Scientist: The target is an exosome protein from Pyrobaculum, or possibly one domain of it: MSCPVSLLYARAYIHATEDPDRVIRALKNIVTSRFTVRSARGHYGNLINIIEAKLEDCEALEALKSILARLDDVEFLLMVSGVEGSRLYAKFDKQQAYRGILKISHGDDVIYLEVRMRSLVVKDARNFLSTLREALKR

The starting binder is a nanobody: QLQLVESGGGLVQAGGSMRLSCAASGTFNNYIMGWHRQAPGKQRELVAKILNDTDYYDDSVKGRFTISRDNTKNTVYLQMNSLKVEDTAVYYCAAGDVNDPDYQYWGQGTQVTVSS

The predicted pose of the binder on its target:
Amino acid sequence: MSCPVSLLYARAYIHATEDPDRVIRALKNIVTSRFTVRSARGHYGNLINIIEAKLEDCEALEALKSILARLDDVEFLLMVSGVEGSRLYAKFDKQQAYRGILKISHGDDVIYLEVRMRSLVVKDARNFLSTLREALKR
Amino acid sequence: QLQLVESGGGLVQAGGSMRLSCAASGTFNNYIMGWHRQAPGKQRELVAKILNDTDYYDDSVKGRFTISRDNTKNTVYLQMNSLKVEDTAVYYCAAGDVNDPDYQYWGQGTQVTVSS
Repeated sequence: MSCPVSLLYARAYIHATEDPDRVIRALKNIVTSRFTVRSARGHYGNLINIIEAKLEDCEALEALKSILARLDDVEFLLMVSGVEGSRLYAKFDKQQAYRGILKISHGDDVIYLEVRMRSLVVKDARNFLSTLREALKR
Repeated sequence: QLQLVESGGGLVQAGGSMRLSCAASGTFNNYIMGWHRQAPGKQRELVAKILNDTDYYDDSVKGRFTISRDNTKNTVYLQMNSLKVEDTAVYYCAAGDVNDPDYQYWGQGTQVTVSS
């Protein structure tokens, strides 16, 4: 049986003024995965690090379940507002994530999350996420 | 598994300069490399960290110390300028995998003594 989720991608930027250990801990509080780090130059030529995680198939599904189980009703509704077709886009406040708190943010200092669901299996992504979250409450 | 060996410490006059080296037994591309120091009777404290091309400093050394690396030699450096008597300590090289950011590997340390 194929998993209804194909990909979960998480990413954070580490700016030169930030302690890299704090940003990495914030990302680890959202997803358990192997991480990769790469350097990049930002828009103004400043150096940044980009720490990323990619999970596929059933590992991605389990990571999504872990996130859903930690959201209160308000944060869940905010998260699902980021569904576009069979994809979910969400941003978490980086500072709250460091404290272990999952809070949806529309600001710039965030941890980025993208979840890709299989459109042949998941016909209504919002309903799928709601059903999945309600099953975890039991 | 990763072994770290510091060198370059010694005696220096206040206002002087010194460069420490930390040789690693393997590549550290996925590691936060750092320098820590411990003065007599004090707790070990952070001096500087480096992850790829991004460096980070404790406020007490910012502007005076520079951390750098040479990946071809698997070596991390600490350039210390405008040294003060308060910089006297044993300096330790440390490494933590980004997948486990608590420092997992430590060198045995090199003594830096700044005389007035």

Where do they meet?

Colleague: The site spans a target helix carrying Pro20, Asp21, Ile24 and Lys28, neighbouring loops, and strands carrying Val37, Leu47 and Asn49. Numbering is sequential along each chain, with no antibody scheme. All structures, and all verdicts on whether a change helps or harms binding, are computed rather than measured.

Scientist: Take p.Ile32Trp with p.Asp102Asn. In CDR1, Ile32 rests on target Pro20 and Asp21, while Asp102 in CDR3 forms a salt bridge with target Arg25.

Colleague: This mutant is far inferior to the start by the score, and has no reliable bound structure. Tryptophan may crowd the helix, and asparagine lacks the charge for the bridge, but their effects cannot be separated.

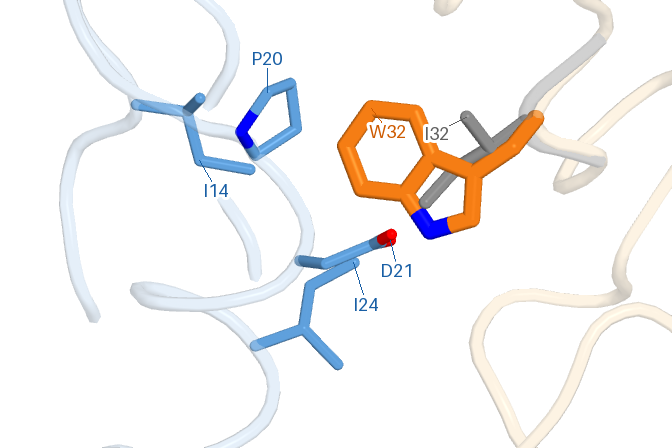
The p.Ile32Trp site with target Pro20, Asp21 and Ile24, showing the old side chain in gray, the new in orange and target residues in blue. These views use one predicted model apiece and draw its polar contacts as dashes; some don't hold up in repeat predictions, and the text doesn't count them.

Scientist: What about p.Phe28Ile with p.Ile32Val? Both are in CDR1, where Phe28 has no lasting target contact and Ile32 meets the helix.

Colleague: They are predicted to stabilize the complex, so this becomes the template, the best design so far and the basis for further changes. Val32 keeps target Pro20 and Asp21, and binder Tyr56 now reaches that proline too. A smaller residue may let the helix settle closer, though position 28 could contribute indirectly.

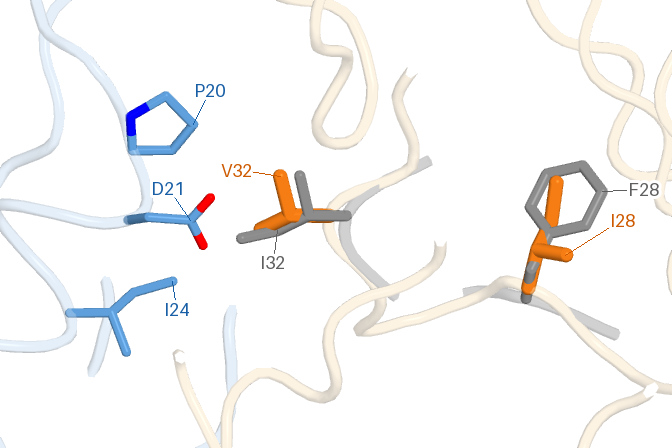
The changes p.Ile32Val and p.Phe28Ile, with target Pro20, Asp21 and Ile24.

Scientist: Consider p.Asp53Thr and p.Pro101Leu. Asp53 in CDR2 grazes target Ser39 and Leu47, and Pro101 in CDR3 lies against target Lys28.

Colleague: By the score, that is inferior to the template. Thr53 rests on target Leu47 and binder Val98 gains a backbone hydrogen bond to target Lys28, but Leu101 only brushes target Arg25 and Lys28. Binder Val32 loses its helix contacts, and binder Lys49 its packing against target Asp19, suggesting a shifted fit.

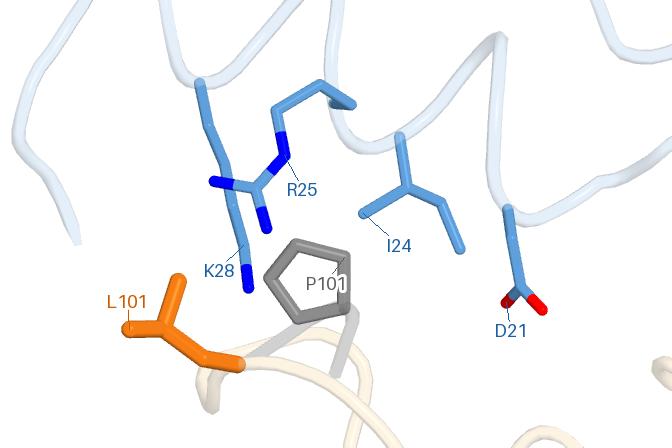
The change p.Pro101Leu beside target Ile24, Arg25 and Lys28.

Scientist: And p.Leu51Trp with p.Thr54His, in CDR2? Leu51 contacts target Val37 and Asn49, with a backbone hydrogen bond to the latter. Thr54 touches target Leu47 and hydrogen-bonds to the same asparagine.

Colleague: These are predicted to destabilize the complex greatly, leaving no trustworthy placement. Two bulky rings may be more than the space against the strands allows.

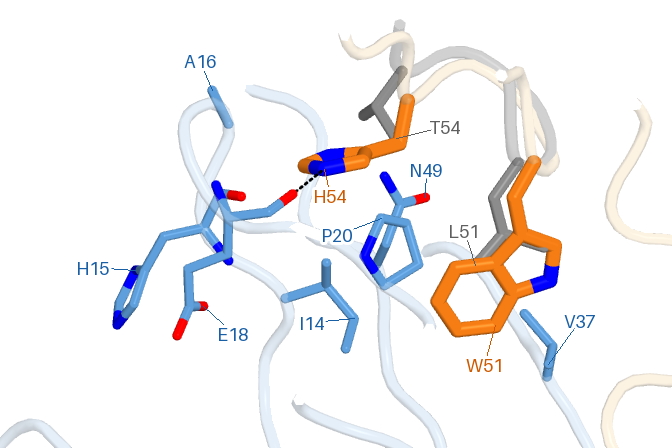
The changes p.Leu51Trp and p.Thr54His near target Ala16, Pro20, Val37 and Asn49.

Scientist: How does p.Tyr56Asp fare with p.Pro101Leu? Tyr56 in CDR2 lies along target Thr17, Glu18, Asp19 and Pro20, and Pro101 meets target Lys28.

Colleague: It is far inferior by the score, and its contacts are uncertain. Aspartate removes a broad aromatic surface and would put negative charge beside an acidic loop, probably adding to any cost of replacing the proline.

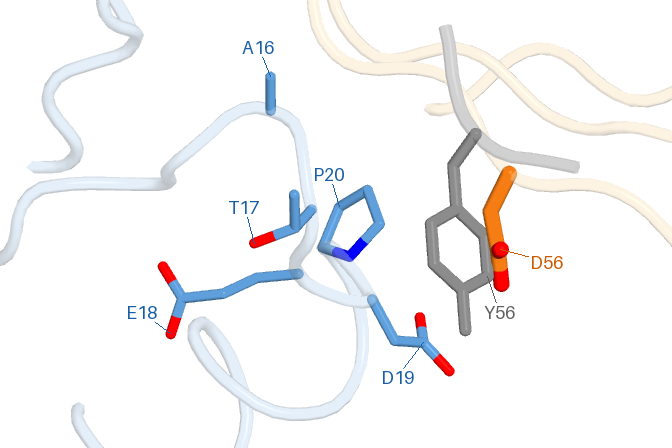
The change p.Tyr56Asp beside target Thr17, Glu18, Asp19 and Pro20.

Scientist: What does p.Asp102Ala do alone? The aspartate pairs with target Arg25.

Colleague: It is predicted to destabilize the complex. Ala102 makes no persistent contact, and binder Val32 loses target Asp21. As a single change, it gives fairly direct evidence that the salt bridge is useful.

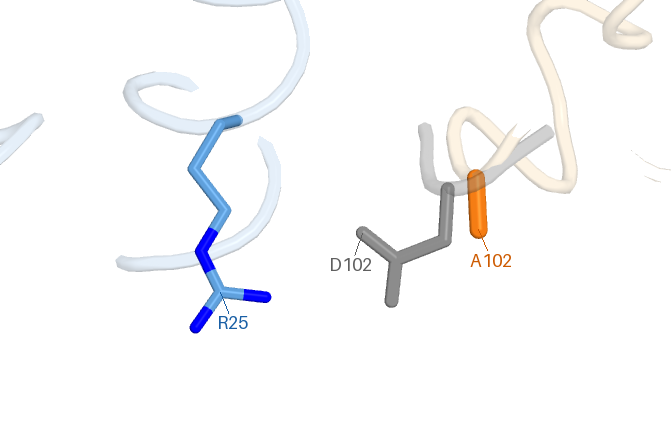
The change p.Asp102Ala with target Arg25.

Scientist: Next is p.Leu51Val with p.Asn52Thr. Leu51 sits on target Val37 and Asn49, and Asn52 hydrogen-bonds to that asparagine.

Colleague: The score makes this far inferior to the template, with no dependable binding geometry. Both replacements branch close to the backbone and have less reach, so they may fall short of the strands or distort CDR2.

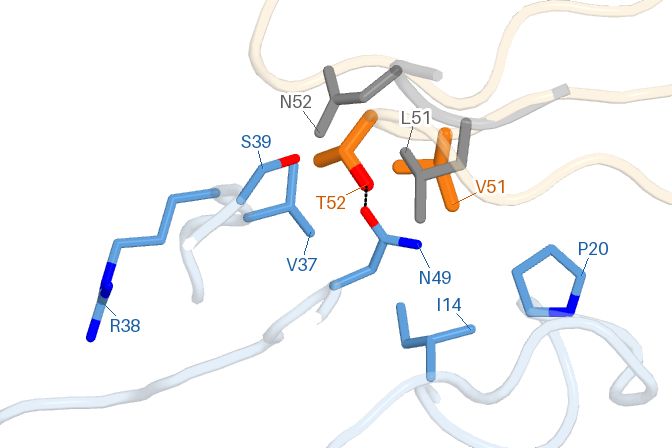
The changes p.Leu51Val and p.Asn52Thr near target Val37, Arg38, Ser39 and Asn49.

Scientist: Suppose we combine p.Lys49Ile and p.Asp53Tyr. Binder Lys49, in CDR2, lies against target Asp19 and Pro20 and forms salt bridges to target Asp19 and Asp21. Asp53 skims target Ser39 and Leu47.

Colleague: A large destabilization is predicted, and no clear bound arrangement emerges. The likeliest cause is that isoleucine leaves both target aspartates without their positive partner, although the added tyrosine could also interfere.

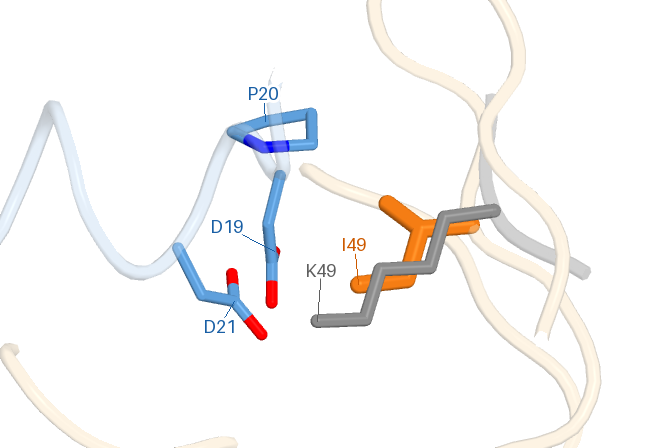
The change p.Lys49Ile beside target Asp19, Pro20 and Asp21.

Scientist: What of p.Pro101Leu with p.Asp102Ser, where the old residues engage target Lys28 and Arg25 respectively?

Colleague: That mutant is inferior by the score. Leu101 hardly reaches the lysine, and Ser102 has no steady partner. Binder Val98 and Asp100 gain backbone hydrogen bonds to target Lys28, but binder Val32 and Tyr56 lose some packing. As with alanine at 102, the missing salt bridge is a plausible cause.

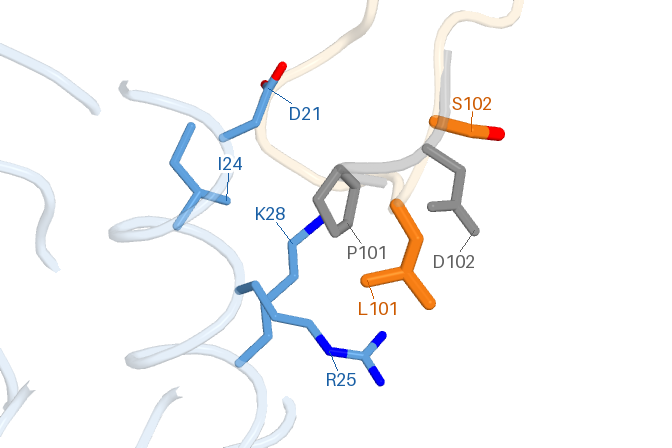
The changes p.Pro101Leu and p.Asp102Ser beside target Arg25 and Lys28.

Scientist: Now p.Lys49Asn with p.Asn99Val. Lys49 bridges the target aspartates. Asn99 in CDR3 touches target Arg34, makes a backbone hydrogen bond to target Lys28, and bonds to the backbone of target Phe35.

Colleague: The pair is predicted to destabilize the complex severely, and the binder cannot be placed with confidence. Losing the charge at 49 or the hydrogen-bonding side chain at 99 could each be responsible.

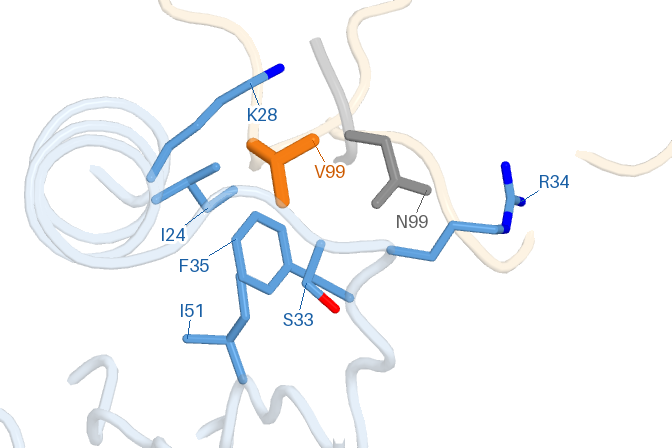
The change p.Asn99Val, overlaid on the template's pose, with target Lys28, Arg34 and Phe35.

Scientist: How about p.Thr54Val with p.Pro101Asn? Thr54 touches target Leu47 and bonds to target Asn49, while Pro101 leans on target Lys28.

Colleague: This is superior by the score, and both changes enter the template. Val54 gives up the hydrogen bond but nestles among target Ala16, Leu47, Ile48 and Asn49, a patch that seems to suit a nonpolar group of threonine's size. Asn101 only grazes target Lys28, to which binder Val98 and Asp100 gain backbone hydrogen bonds, and binder Val32 loses target Asp21. Those bonds also appear in an inferior mutant, so they are no guarantee, and neither change can take sole credit.

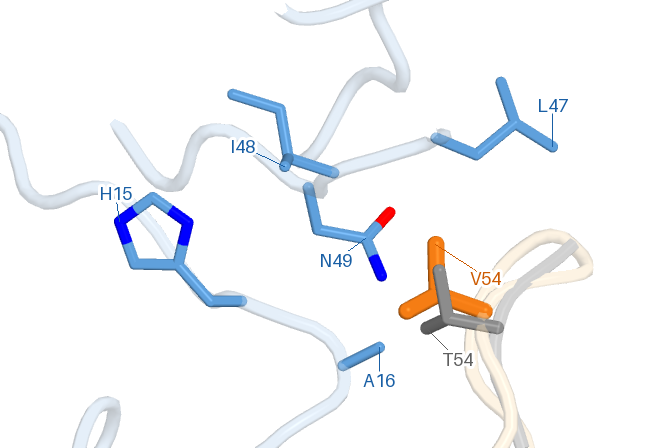
The change p.Thr54Val among target Ala16, Leu47, Ile48 and Asn49.

Scientist: And p.Asn52Leu, replacing a hydrogen-bond partner of target Asn49?

Colleague: The score is essentially level, so the template keeps asparagine. Leu52 rests on target Val37 and Arg38 instead, and that packing may offset the lost bond.

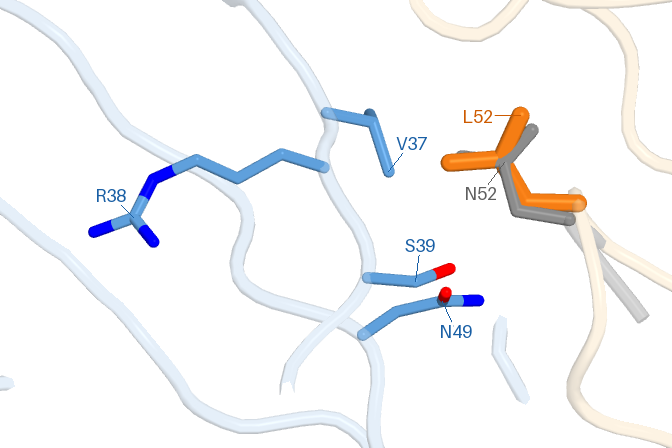
The change p.Asn52Leu with target Val37, Arg38, Ser39 and Asn49.

Scientist: What happens with p.Lys49Arg and p.Tyr56Phe? Lys49 pairs with target Asp19 and Asp21, and Tyr56 covers target Thr17 through Pro20.

Colleague: They are predicted to destabilize the complex greatly. Yet Arg49 keeps both salt bridges and adds packing against target Asp21, while Phe56 covers the same stretch as tyrosine. The contacts do not explain this result.

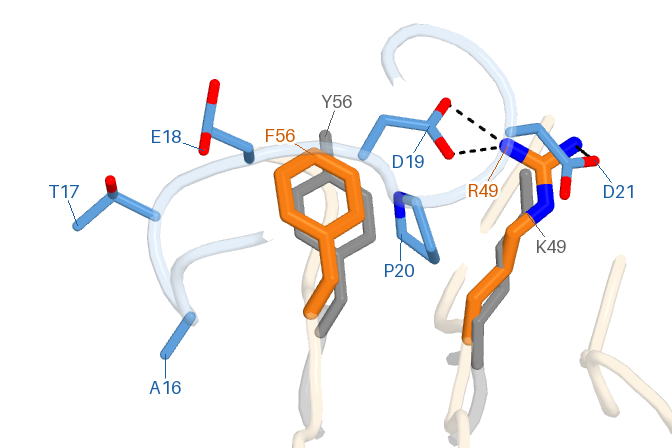
The changes p.Tyr56Phe and p.Lys49Arg along target Ala16 through Asp21.

Scientist: Take p.Val54Thr with p.Asn99Ser. Val54 occupies the patch around target Ala16 and Leu47, and Asn99 now touches target Phe35 and bonds to its backbone.

Colleague: The mutant is far inferior by the score. Thr54 regains its bond to target Asn49 but packs only against target Ala16. Ser99 keeps the bond to target Phe35 and touches target Arg34. Binder Asn30 and Asp53 gain contacts, while binder Lys49 and Tyr56 lose some. This fits a preference for valine at 54, though serine may share the blame.

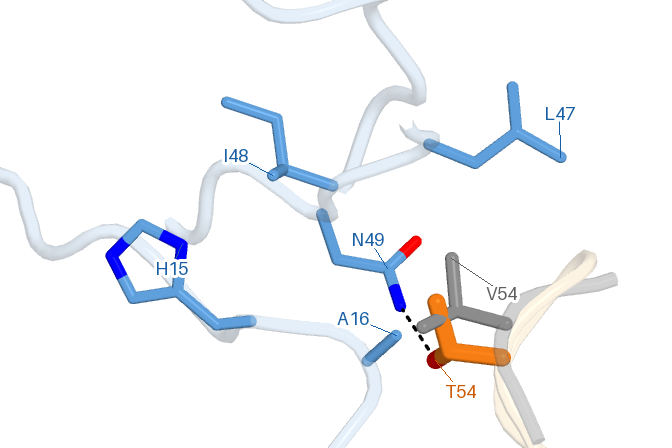
The change p.Val54Thr among target Ala16, Leu47, Ile48 and Asn49.

Scientist: What about p.Tyr103Ser? That CDR3 tyrosine just brushes target Asp21.

Colleague: It is predicted to stabilize the complex and joins the template. Ser103 has no lasting target contact, but binder Val32 recovers target Asp21, while binder Asp100 loses its backbone bond to target Lys28. The benefit seems indirect, perhaps from making room near the helix.

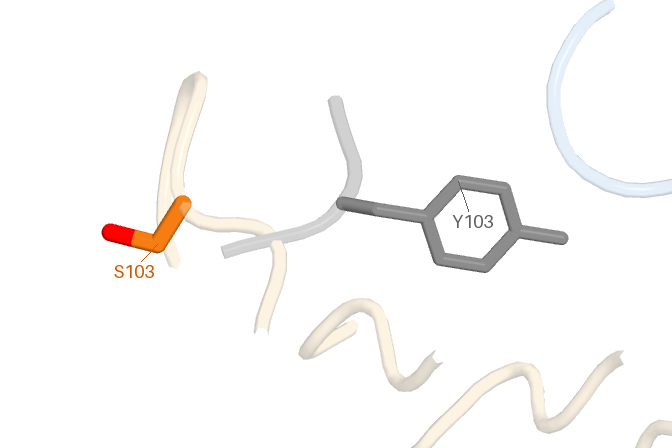
The change p.Tyr103Ser, with the earlier binder overlaid on the mutant's pose and no target residue near enough to draw.

Scientist: And p.Lys49Leu with p.Tyr56Trp? Lys49 still bridges the target aspartates, and Tyr56 still lines target Thr17 through Pro20.

Colleague: By the score it is far inferior, with no credible bound structure. Leucine cannot form salt bridges, and tryptophan may be too large. Still, charge cannot explain every mutant at these positions, since the one with arginine and phenylalanine retains it.

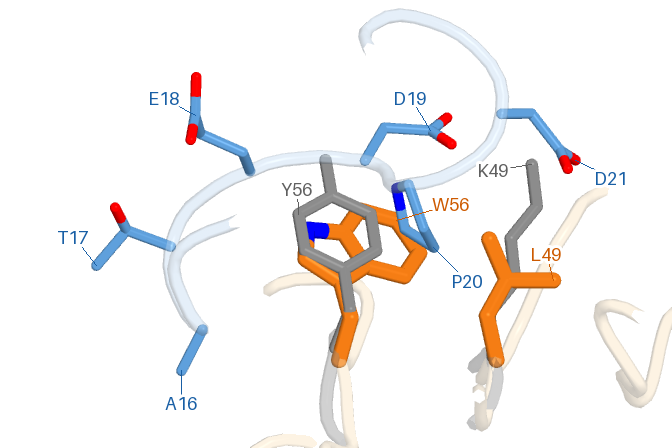
The changes p.Tyr56Trp and p.Lys49Leu along target Ala16 through Asp21.

Scientist: Which design ranks highest overall?

Colleague: The one carrying p.Phe28Ile, p.Ile32Val, p.Thr54Val, p.Pro101Asn and p.Tyr103Ser: QLQLVESGGGLVQAGGSMRLSCAASGTINNYVMGWHRQAPGKQRELVAKILNDVDYYDDSVKGRFTISRDNTKNTVYLQMNSLKVEDTAVYYCAAGDVNDNDSQYWGQGTQVTVSS

It is far superior to the start by the score, and its interface is predicted with moderate confidence.

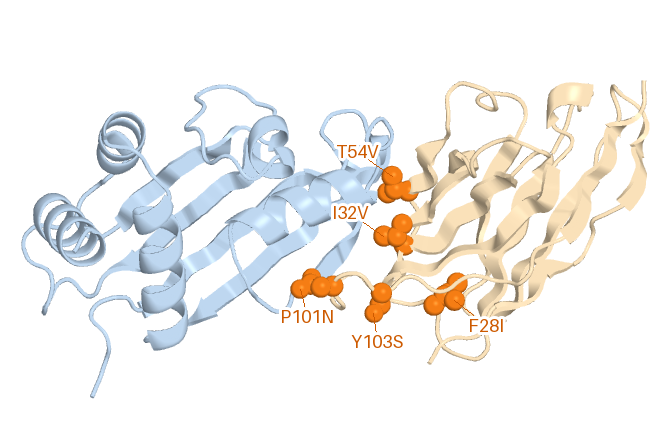
The whole final complex, with the target pale blue, the binder pale orange and side chains that differ from the start as orange spheres.

Scientist: So what does this target want from a binder?

Colleague: Around the acidic loop and the start of the helix, the predictions favor binder Lys49 bridging target Asp19 and Asp21, flanked by binder Tyr56 and a compact Val32. Against the strands they favor modest aliphatic side chains, binder Leu51 and Val54, while position 52 accepts asparagine or leucine.

In CDR3, they favor Val98 against target Ile24 and Val37, Asn99 bonding to the backbone of target Phe35, and Asn101, which bonds to target Lys28 in the final model. They also prefer a small serine at 103 and aspartate at 102, although its salt bridge is not among the final contacts.

They argue against bulky rings at binder positions 32, 51 and 54, leucine at 101, and replacing Lys49 or Tyr56, even with close relatives. Most of these preferences rest on paired changes, so they are firmer for the combinations than for any one residue.